# Reading a Nanobody's Grip on a Four Helix Bundle Protein

## The surface under the binder

The target is a bacterial four helix bundle protein, and the sequence shown may be one domain of it. The binder, a nanobody, covers a patch built from three stretches of the chain: a loop and the start of a helix near the beginning, a short middle segment, and the end of the last helix with the tail after it. The patch mixes greasy side chains with positively charged ones. Everything said here about structure or binding is a model's prediction; nothing has been measured.

Target sequence: MNSTTKNAPQKTTSASCSAEAQSNKISSFRDLIIWQRSMAIAKEVYAATKQFPREELYGLTSQLRRCSVSVPSNIAEGFKRWHKTELKQFLNISAGSLAELETQILLARSFNYIDAGKADCILKEIFSCEKMISKFASKY

Starting nanobody: QVQLQESGGGLVQAGGSLRLSCAASGNISDIYDIGWYRQAPGKEREFVAAIIDDDLLEYADSVKGRFTISRDNAKNTVYLQMNSLKPEDTAVYYCASILLRYWGQGTQVTVSS

Predicted structure:
């Protein structure tokens, strides 16, 4: 699912505050496929962790949710920074969070907290997102 | 200054085909990533397809199997082949580069039933 918020008409090229200096500039991280895909992964993690045992509430449940939110959060933060080297740094942080998330999903699957088919679906999405992030980070 | 220019839009009957082109100008010889997006009237802009580097291709679920993205490095141009077009594909189509942080001007695609 793409962004749930409308791009307001106030963002038109003739009325934009800063976009007028570079017409047609991408100004929102919400337009980035890597942000959109990582948001979707986070939603899947929240859904999957709802059925975890209560003893995991402050353990694996909390860790998975925090990690999954870190991915799109760092993409957005890197996009808002002014310099390409900072964007690369934040993309690398997101890739690290995806690796952490992969590990935690595999552990949850080994405990039978997540259905194996569902876990494989989430892992496939993680791999796709990681590949895109790696490609972008390699050019900065 | 970098510019991205779409071309190839037009009017086509449902079930037909169009090929969109995205050409880069402004003394850039190495376009690393191009994504196609579309915006129908009254709707948010949505992702359609992307090519990153030479070989990483991504598609929205709504166009998989019907649209194909490709690159001609000699012409510094990315193509979106759109087959089996449906009225729901009617939109302004934009190309964009995340690395360059630029949108193209847009080209209208209209699919009549």
């Amino acid at each position: 699912m793409n962004s749930t918020t409308k791009n307001a008409p106030q963002k038109t090229t003739s009325a934009s505050c800063s976009a007028e200096a570079q017409s047609n500039k991408i100004s929102s991280f919400r337009d980035l496929i890597i942000w959109q895909r990582s948001m979707a992964i986070a939603k899947e993690v929240y859904a999957a962790t709802k059925q975890f045992p209560r003893e995991e509430l402050y353990g694996l449940t909390s860790q998975l949710r925090r990690c999954s939110v870190s991915v799109p959060s760092n993409i957005a933060e890197g996009f808002k920074r002014w310099h390409k080297t900072e964007l690369k740094q934040f993309l690398n942080i997101s890739a690290g969070s995806l690796a952490e998330l992969e590990t935690q999903i595999l552990l949850a699957r080994s405990f039978n907290y997540i259905d194996a088919g569902k876990a494989d679906c989430i892992l496939k999405e993680i791999f796709s997102c990681e590949k895109m992030i790696s490609k972008f980070a390699s050019k900065y | 200054q970098v510019q991205l220019q779409e071309s190839g839009g037009g009017l086509v009957q449902a079930g037909g085909s169009l090929r969109l082109s995205c050409a880069a100008s402004g003394n850039i010889s190495d376009i690393y990533d191009i994504g196609w997006y579309r915006q129908a009237p009254g709707k948010e802009r949505e992702f359609v397809a992307a090519i990153i580097d030479d070989d990483l291709l991504e598609y929205a679920d709504s166009v998989k199997g019907r649209f194909t993205i490709s690159r001609d490095n000699a012409k510094n141009t990315v193509y979106l082949q759109m087959n089996s077009l449906k009225p729901e594909d009617t939109a302004v189509y934009y190309c964009a580069s995340i690395l360059l942080r630029y949108w193209g001007q847009g080209t209208q695609v209209t699919v009549s039933s």

Residues are numbered straight along each chain, not by an antibody scheme. "The template" means the best design so far, and each variant is compared with it. At the outset, the binder's Asp53 and Asp55 pair with target Lys135, and its Glu58 pairs with target Arg37. Binder Ile98 and Leu99 lie on target Phe136, while Arg101 reaches the target's Ile26 and Phe79.

## Loops over the end of the last helix

Is it true that Tyr32Asn would leave predicted binding to the target unaffected? No, predicted binding drops, and the template stays. In the first loop, Tyr32's side chain hydrogen-bonds to the backbone of target Lys135 and covers Lys135 and Lys139. Asn32 keeps only a light touch on Lys139. The likely reason is size: asparagine is smaller and has no ring to lay over the lysines.

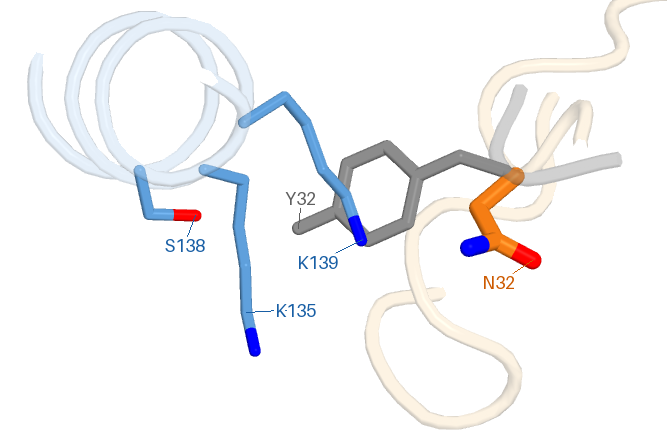
Close-up of Tyr32Asn, with the old side chain in gray, the new one in orange and target residues Lys135, Ser138 and Lys139 in blue. Only one of the repeated predictions is pictured each time, with dashes for its possible hydrogen bonds; the description keeps to bonds found in a majority of the models.

Tell me plainly whether Leu99Ala/Arg101Thr/Tyr102Leu helps or harms the binder's predicted binding. It harms it, by a wide margin, so the template is kept. These third-loop residues differ in their starting roles: Leu99 covers target Phe136, Lys139 and Tyr140, Arg101 hydrogen-bonds with Ile26 and Phe79, and Tyr102 makes only light contact. The variant has no reliable modelled placement. Lost greasy surface at 99 may contribute, but the three edits can't be separated.

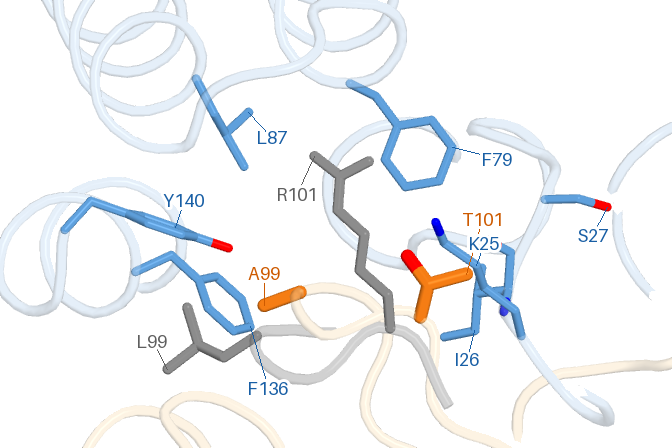
Close-up of Leu99Ala and Arg101Thr laid onto the earlier design's pose, with target residues including Ile26, Phe79, Phe136 and Tyr140.

Is Tyr32Ile/Asp55Glu/Tyr102Pro harmful or helpful? Harmful, according to the prediction, and the template is unchanged. Ile32 still covers target Lys139 but loses Tyr32's contacts with Lys135, including the hydrogen bond. Glu55 keeps Asp55's salt bridge to Lys135, and Pro102 has no steady contact. The binder also shifts, and Leu99 loses Lys139. Isoleucine's inability to hydrogen-bond through its side chain is one plausible cost, though the edits came together.

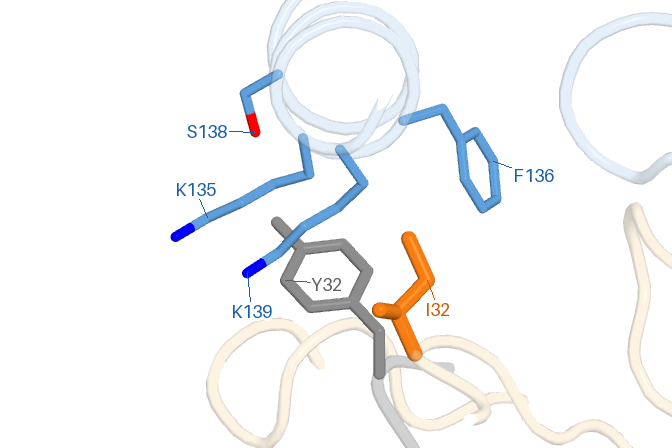
Close-up of Tyr32Ile, with target residues Lys135, Phe136, Ser138 and Lys139.

Kindly let me know what you would expect Ile31Asp/Glu58Tyr/Leu100Gly to do to the strength of binding, if anything. Probably weaken it severely; the prediction falls far below the template, which remains. Ile31 and Leu100 have no steady target contact to lose. Glu58, in the second loop, pairs with target Arg37, hydrogen-bonds to Ser128 and covers Met132. Tyrosine has no negative charge for Arg37, which may matter, but no dependable pose exists to confirm it or to isolate one edit.

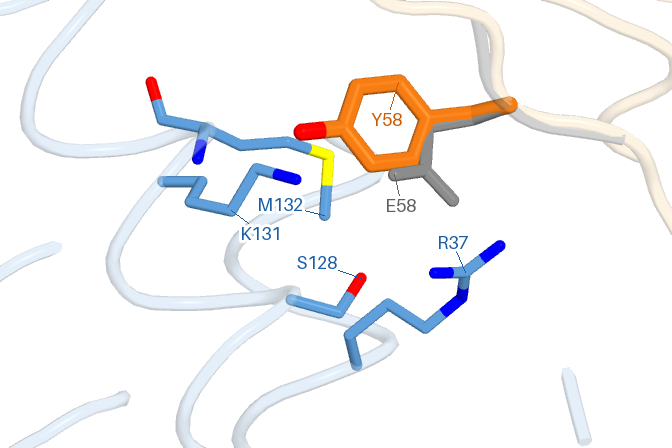
Close-up of Glu58Tyr laid onto the earlier design's pose, with target residues Arg37, Ser128, Lys131 and Met132.

Determine whether predicted binding rises after Tyr32Arg. No, it falls, and the template stands. Tyr32 had bonded to and covered target Lys135 while also covering Lys139. The model can't place Arg32 with confidence, so its new contacts are unknown. Charge offers a reasonable inference: arginine is positive, and so are the two lysines it would face.

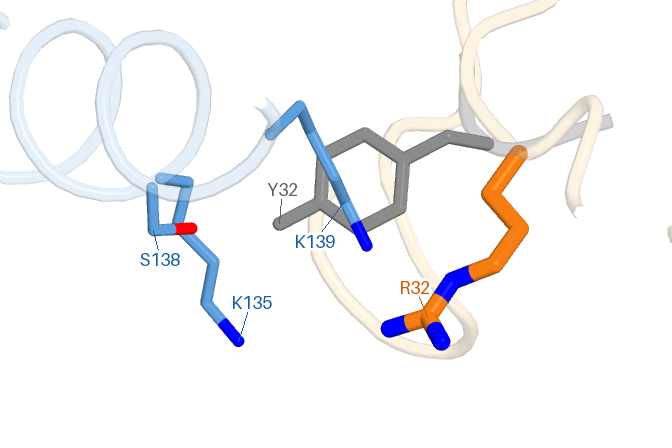
Close-up of Tyr32Arg, with target residues Lys135, Ser138 and Lys139.

## Across the second loop

Is it true that Glu58Asp would leave predicted binding unaffected? No, it would drop, so Glu58 stays in the template. Asp58 keeps the salt bridge to target Arg37 but loses the hydrogen bond to Ser128 and the packing against Met132. Both side chains carry the same charge, so the shorter reach of aspartate is the probable cause.

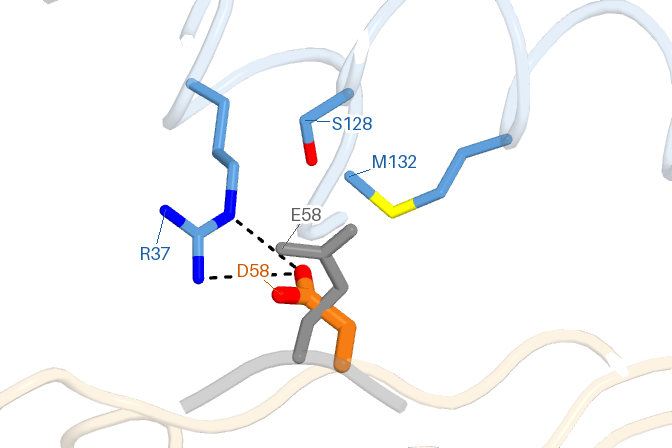
Close-up of Glu58Asp, with target residues Arg37, Ser128 and Met132.

Tell me plainly whether Tyr32Trp/Asp53Asn/Leu56Ile helps or harms predicted binding. It harms it, and none of the three is carried forward. Trp32 covers target Lys135, Phe136 and Lys139 but lacks Tyr32's hydrogen bond. Asn53 loses Asp53's salt bridge to Lys135 and only grazes it, while Ile56 keeps all of Leu56's packing on Lys131, Met132 and Lys135. The missing negative charge at 53 is a plausible contributor, not an isolated cause.

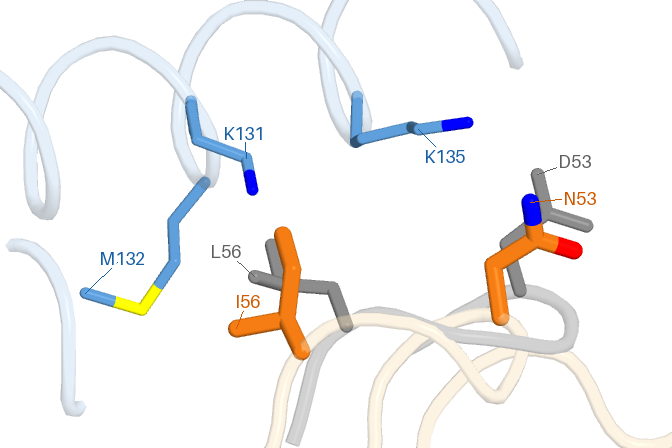
Close-up of Asp53Asn and Leu56Ile, with target residues Lys131, Met132 and Lys135.

Is Ile52Tyr/Ala96Met/Tyr102Met harmful or helpful? Harmful, and strongly so in the prediction; the template holds. Ile52 sits against target Met132, Lys135 and Phe136, whereas Ala96 and Tyr102 have only slight contacts. No trustworthy pose comes with the variant. Tyrosine's greater bulk may not fit where Ile52 sits, though the methionines could share the blame.

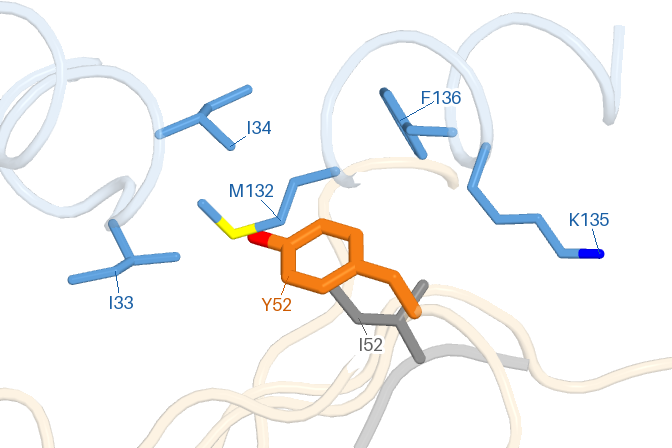
Close-up of Ile52Tyr, with target residues Ile33, Ile34, Met132, Lys135 and Phe136.

Kindly let me know what you would expect Asp33Lys/Asp53Gly/Arg101Tyr to do to the strength of binding, if anything. Probably weaken it greatly, and the template is retained. Asp33 packs against target Phe136, Asp53 forms a salt bridge to Lys135, and Arg101 hydrogen-bonds with Ile26 and Phe79. The model offers no firm placement for their replacements. Together the edits remove two negative charges and add a positive one near target lysines, a likely but unseparated part of the loss.

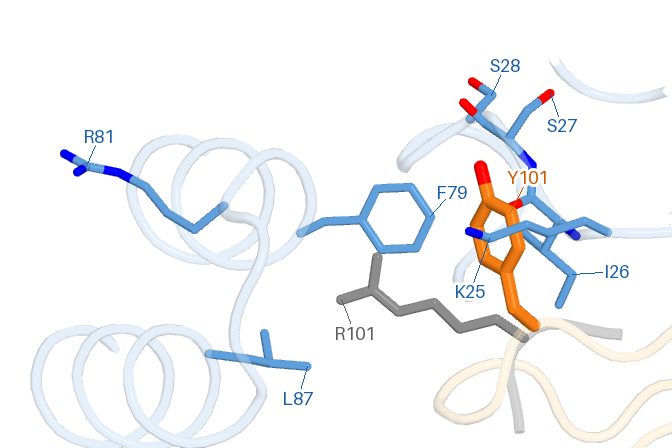
Close-up of Arg101Tyr laid onto the earlier design's pose, with target residues including Ile26, Ser27, Phe79 and Leu87.

## Along the third loop

Determine whether predicted binding rises after Arg101Val. No, it stays about flat, and the template keeps Arg101. Val101 gives up the hydrogen bonds with target Ile26 and Phe79 and packs on Trp82 instead. As the binder shifts, Asp33 and Asp53 gain salt bridges to Lys139, while Tyr32 loses its contacts with Lys135. The new charge pairs may offset what is lost.

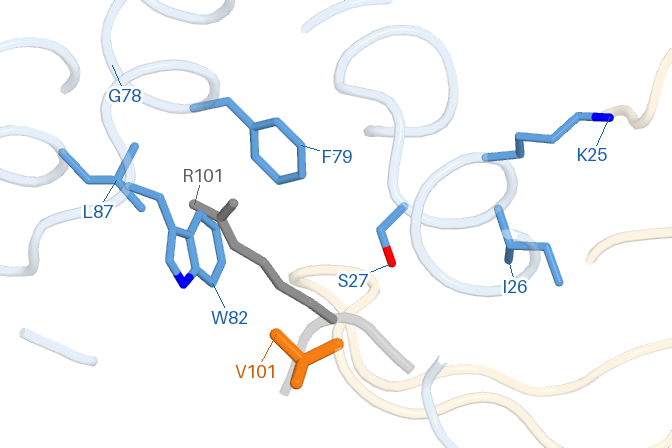
Close-up of Arg101Val, with target residues including Ile26, Phe79, Trp82 and Leu87.

Is it true that Ser97Phe would leave predicted binding unaffected? No, it would drop, and the template keeps Ser97. Both serine and phenylalanine touch target Ile26 only lightly, so the direct contacts don't explain the result. The binder shifts: Tyr32 loses its hydrogen bond to Lys135 and Ile98 its packing on Leu32, though Tyr37, Glu58 and Trp103 gain contacts. Phenylalanine's extra bulk might disturb the loop, but that is only a guess.

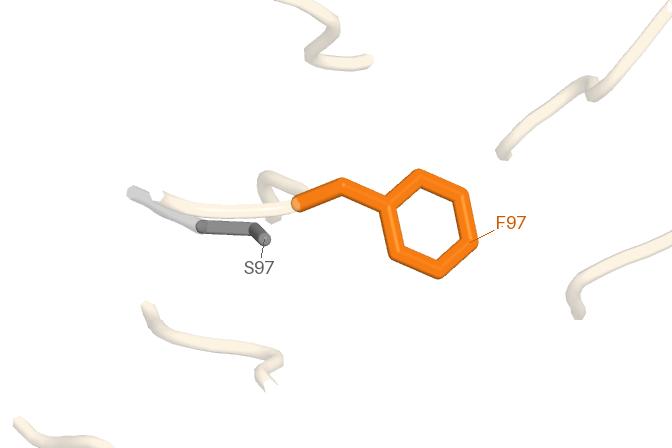
Close-up of Ser97Phe, where no target residue is close enough to be drawn.

Tell me plainly whether Ile98Pro helps or harms predicted binding. It helps, and Pro98 enters the template. Ile98 had packed on target Leu32 and Phe136; Pro98 packs on Asp31, and its backbone hydrogen-bonds to Ser27. The binder shifts, costing Tyr32 its contacts with Lys135 and Glu58 its bond to Ser128. In return, Glu44 pairs with target Arg30 and Asp53 with Lys139. Those added opposite-charge pairs may outweigh the losses.

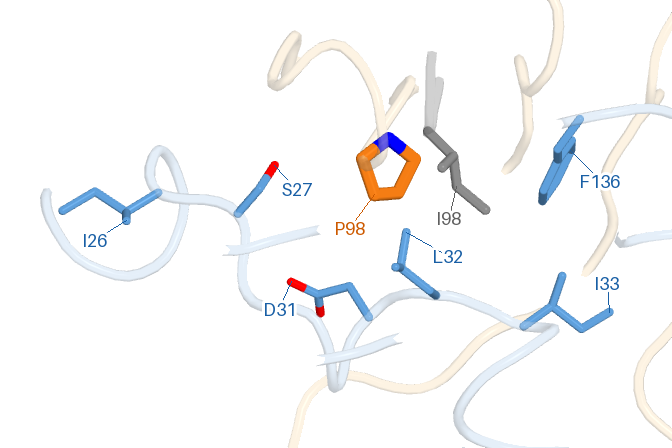
Close-up of Ile98Pro, with target residues including Ser27, Asp31, Leu32 and Phe136.

## Around the lysines and the greasy pocket

Is Tyr32Asn, now made beside Pro98, harmful or helpful? Helpful, the prediction says, and Asn32 joins the template. In this shifted pose Tyr32 covers only target Lys139. Asn32 keeps that contact and adds a side-chain hydrogen bond to the backbone of Lys135, while the backbone of Ser29 bonds to Lys139. The same edit had looked unfavorable in the original pose, where Tyr32 already had the Lys135 bond. Its small polar side chain seems to suit the new setting better.

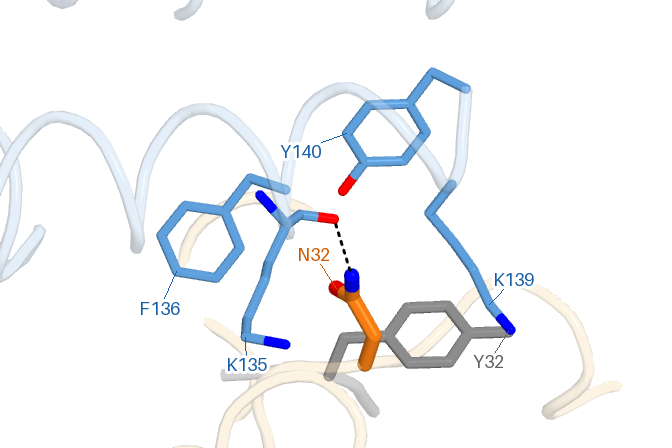
Close-up of Tyr32Asn beside Pro98, with target residues Lys135, Phe136, Lys139 and Tyr140.

Kindly let me know what you would expect Ile28Thr/Leu57Ile/Pro98Ile to do to the strength of binding, if anything. Probably strengthen it, and all three edits are carried forward. Positions 28 and 57 have no steady target contact before or after. Ile98 packs on target Asp31, Leu32 and Phe79, where Pro98 had only Asp31, and its backbone bonds to Ser27. Isoleucine's larger greasy surface may help, but the other two edits could contribute in ways the contacts don't show.

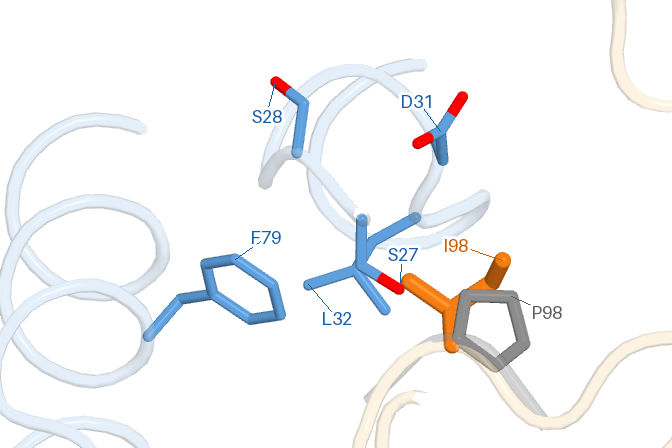
Close-up of Pro98Ile, with target residues Ser27, Ser28, Asp31, Leu32 and Phe79.

Determine whether predicted binding rises after Asp55Gln. No, it falls steeply, and the template keeps Asp55. That residue forms a salt bridge to target Lys135. Gln55 has no confident placement, but it is uncharged and can't replace the salt bridge, which probably accounts for some of the drop.

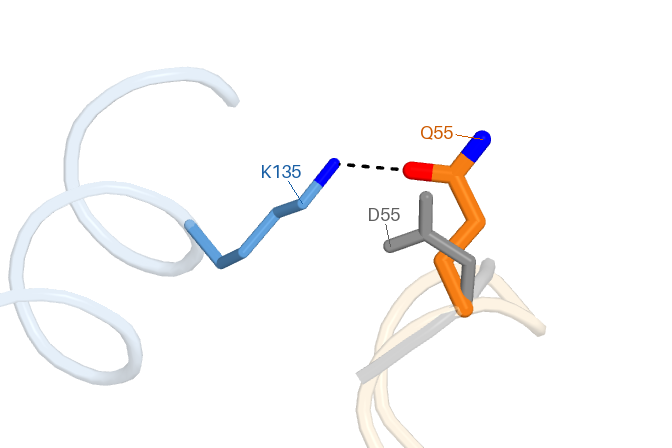
Close-up of Asp55Gln, with target residue Lys135.

Is it true that Leu99Glu would leave predicted binding unaffected? No, it would drop sharply, so Leu99 remains. Leu99 packs on target Leu32, Leu87, Phe136 and Tyr140; Glu99 makes only faint contact there. The binder shifts, and Asp30 loses its salt bridge to Lys84, as Asn32 does its bond to Lys135. A new Asp33 pairing with Lys139 doesn't rescue it. A charged side chain is probably a poor match for this greasy pocket.

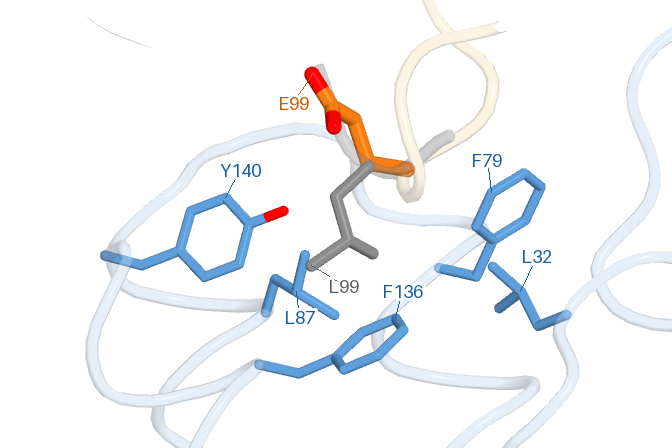
Close-up of Leu99Glu, with target residues Leu32, Phe79, Leu87, Phe136 and Tyr140.

## What this target wants from a binder

The best design overall is the template carrying Ile28Thr/Tyr32Asn/Leu57Ile relative to the start, with Ile98 restored. It is predicted to bind far better than the starting nanobody.

Final nanobody: QVQLQESGGGLVQAGGSLRLSCAASGNTSDINDIGWYRQAPGKEREFVAAIIDDDLIEYADSVKGRFTISRDNAKNTVYLQMNSLKPEDTAVYYCASILLRYWGQGTQVTVSS

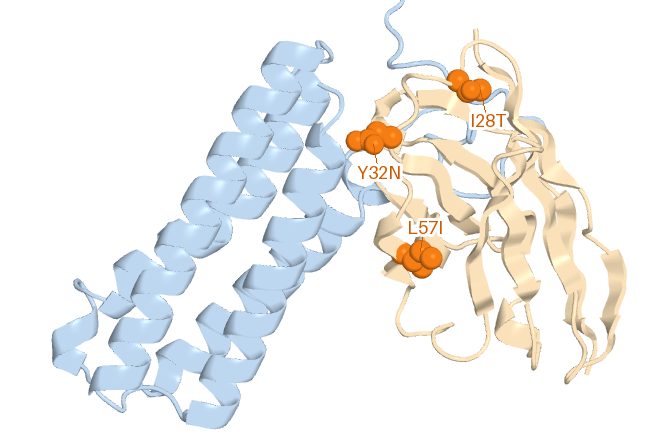
The whole final complex, with the target in pale blue, the binder in pale orange and the side chains that differ from the start as orange spheres.

The predictions favor negative charge facing the target's basic residues. In the final model, binder Asp53 and Asp55 pair with Lys135, Glu58 with Arg37 and Asp30 with Lys84. The evidence is clearest at 55, where a neutral side chain alone is very costly, and at 58, where even a shorter acid loses ground. At 53 it is only suggestive, because its edits came with others.

They also favor greasy side chains at 52, 56, 98 and 99. Leu99 has the firmest support, since a charge there is strongly unfavorable. Position 98 depends on its surroundings: proline helps in one setting, and isoleucine returns as part of a better trio in another. Position 32 is similar, with tyrosine preferred in the first pose and asparagine after the shift. At 101, arginine makes useful-looking contacts, yet valine does about as well.

What to avoid, then, is positive charge near Lys135 and Lys139, loss of the acid at 55, charge in the pocket around Leu99, and probably added bulk at 97. Above all, an edit deserves a fresh look once the pose has moved.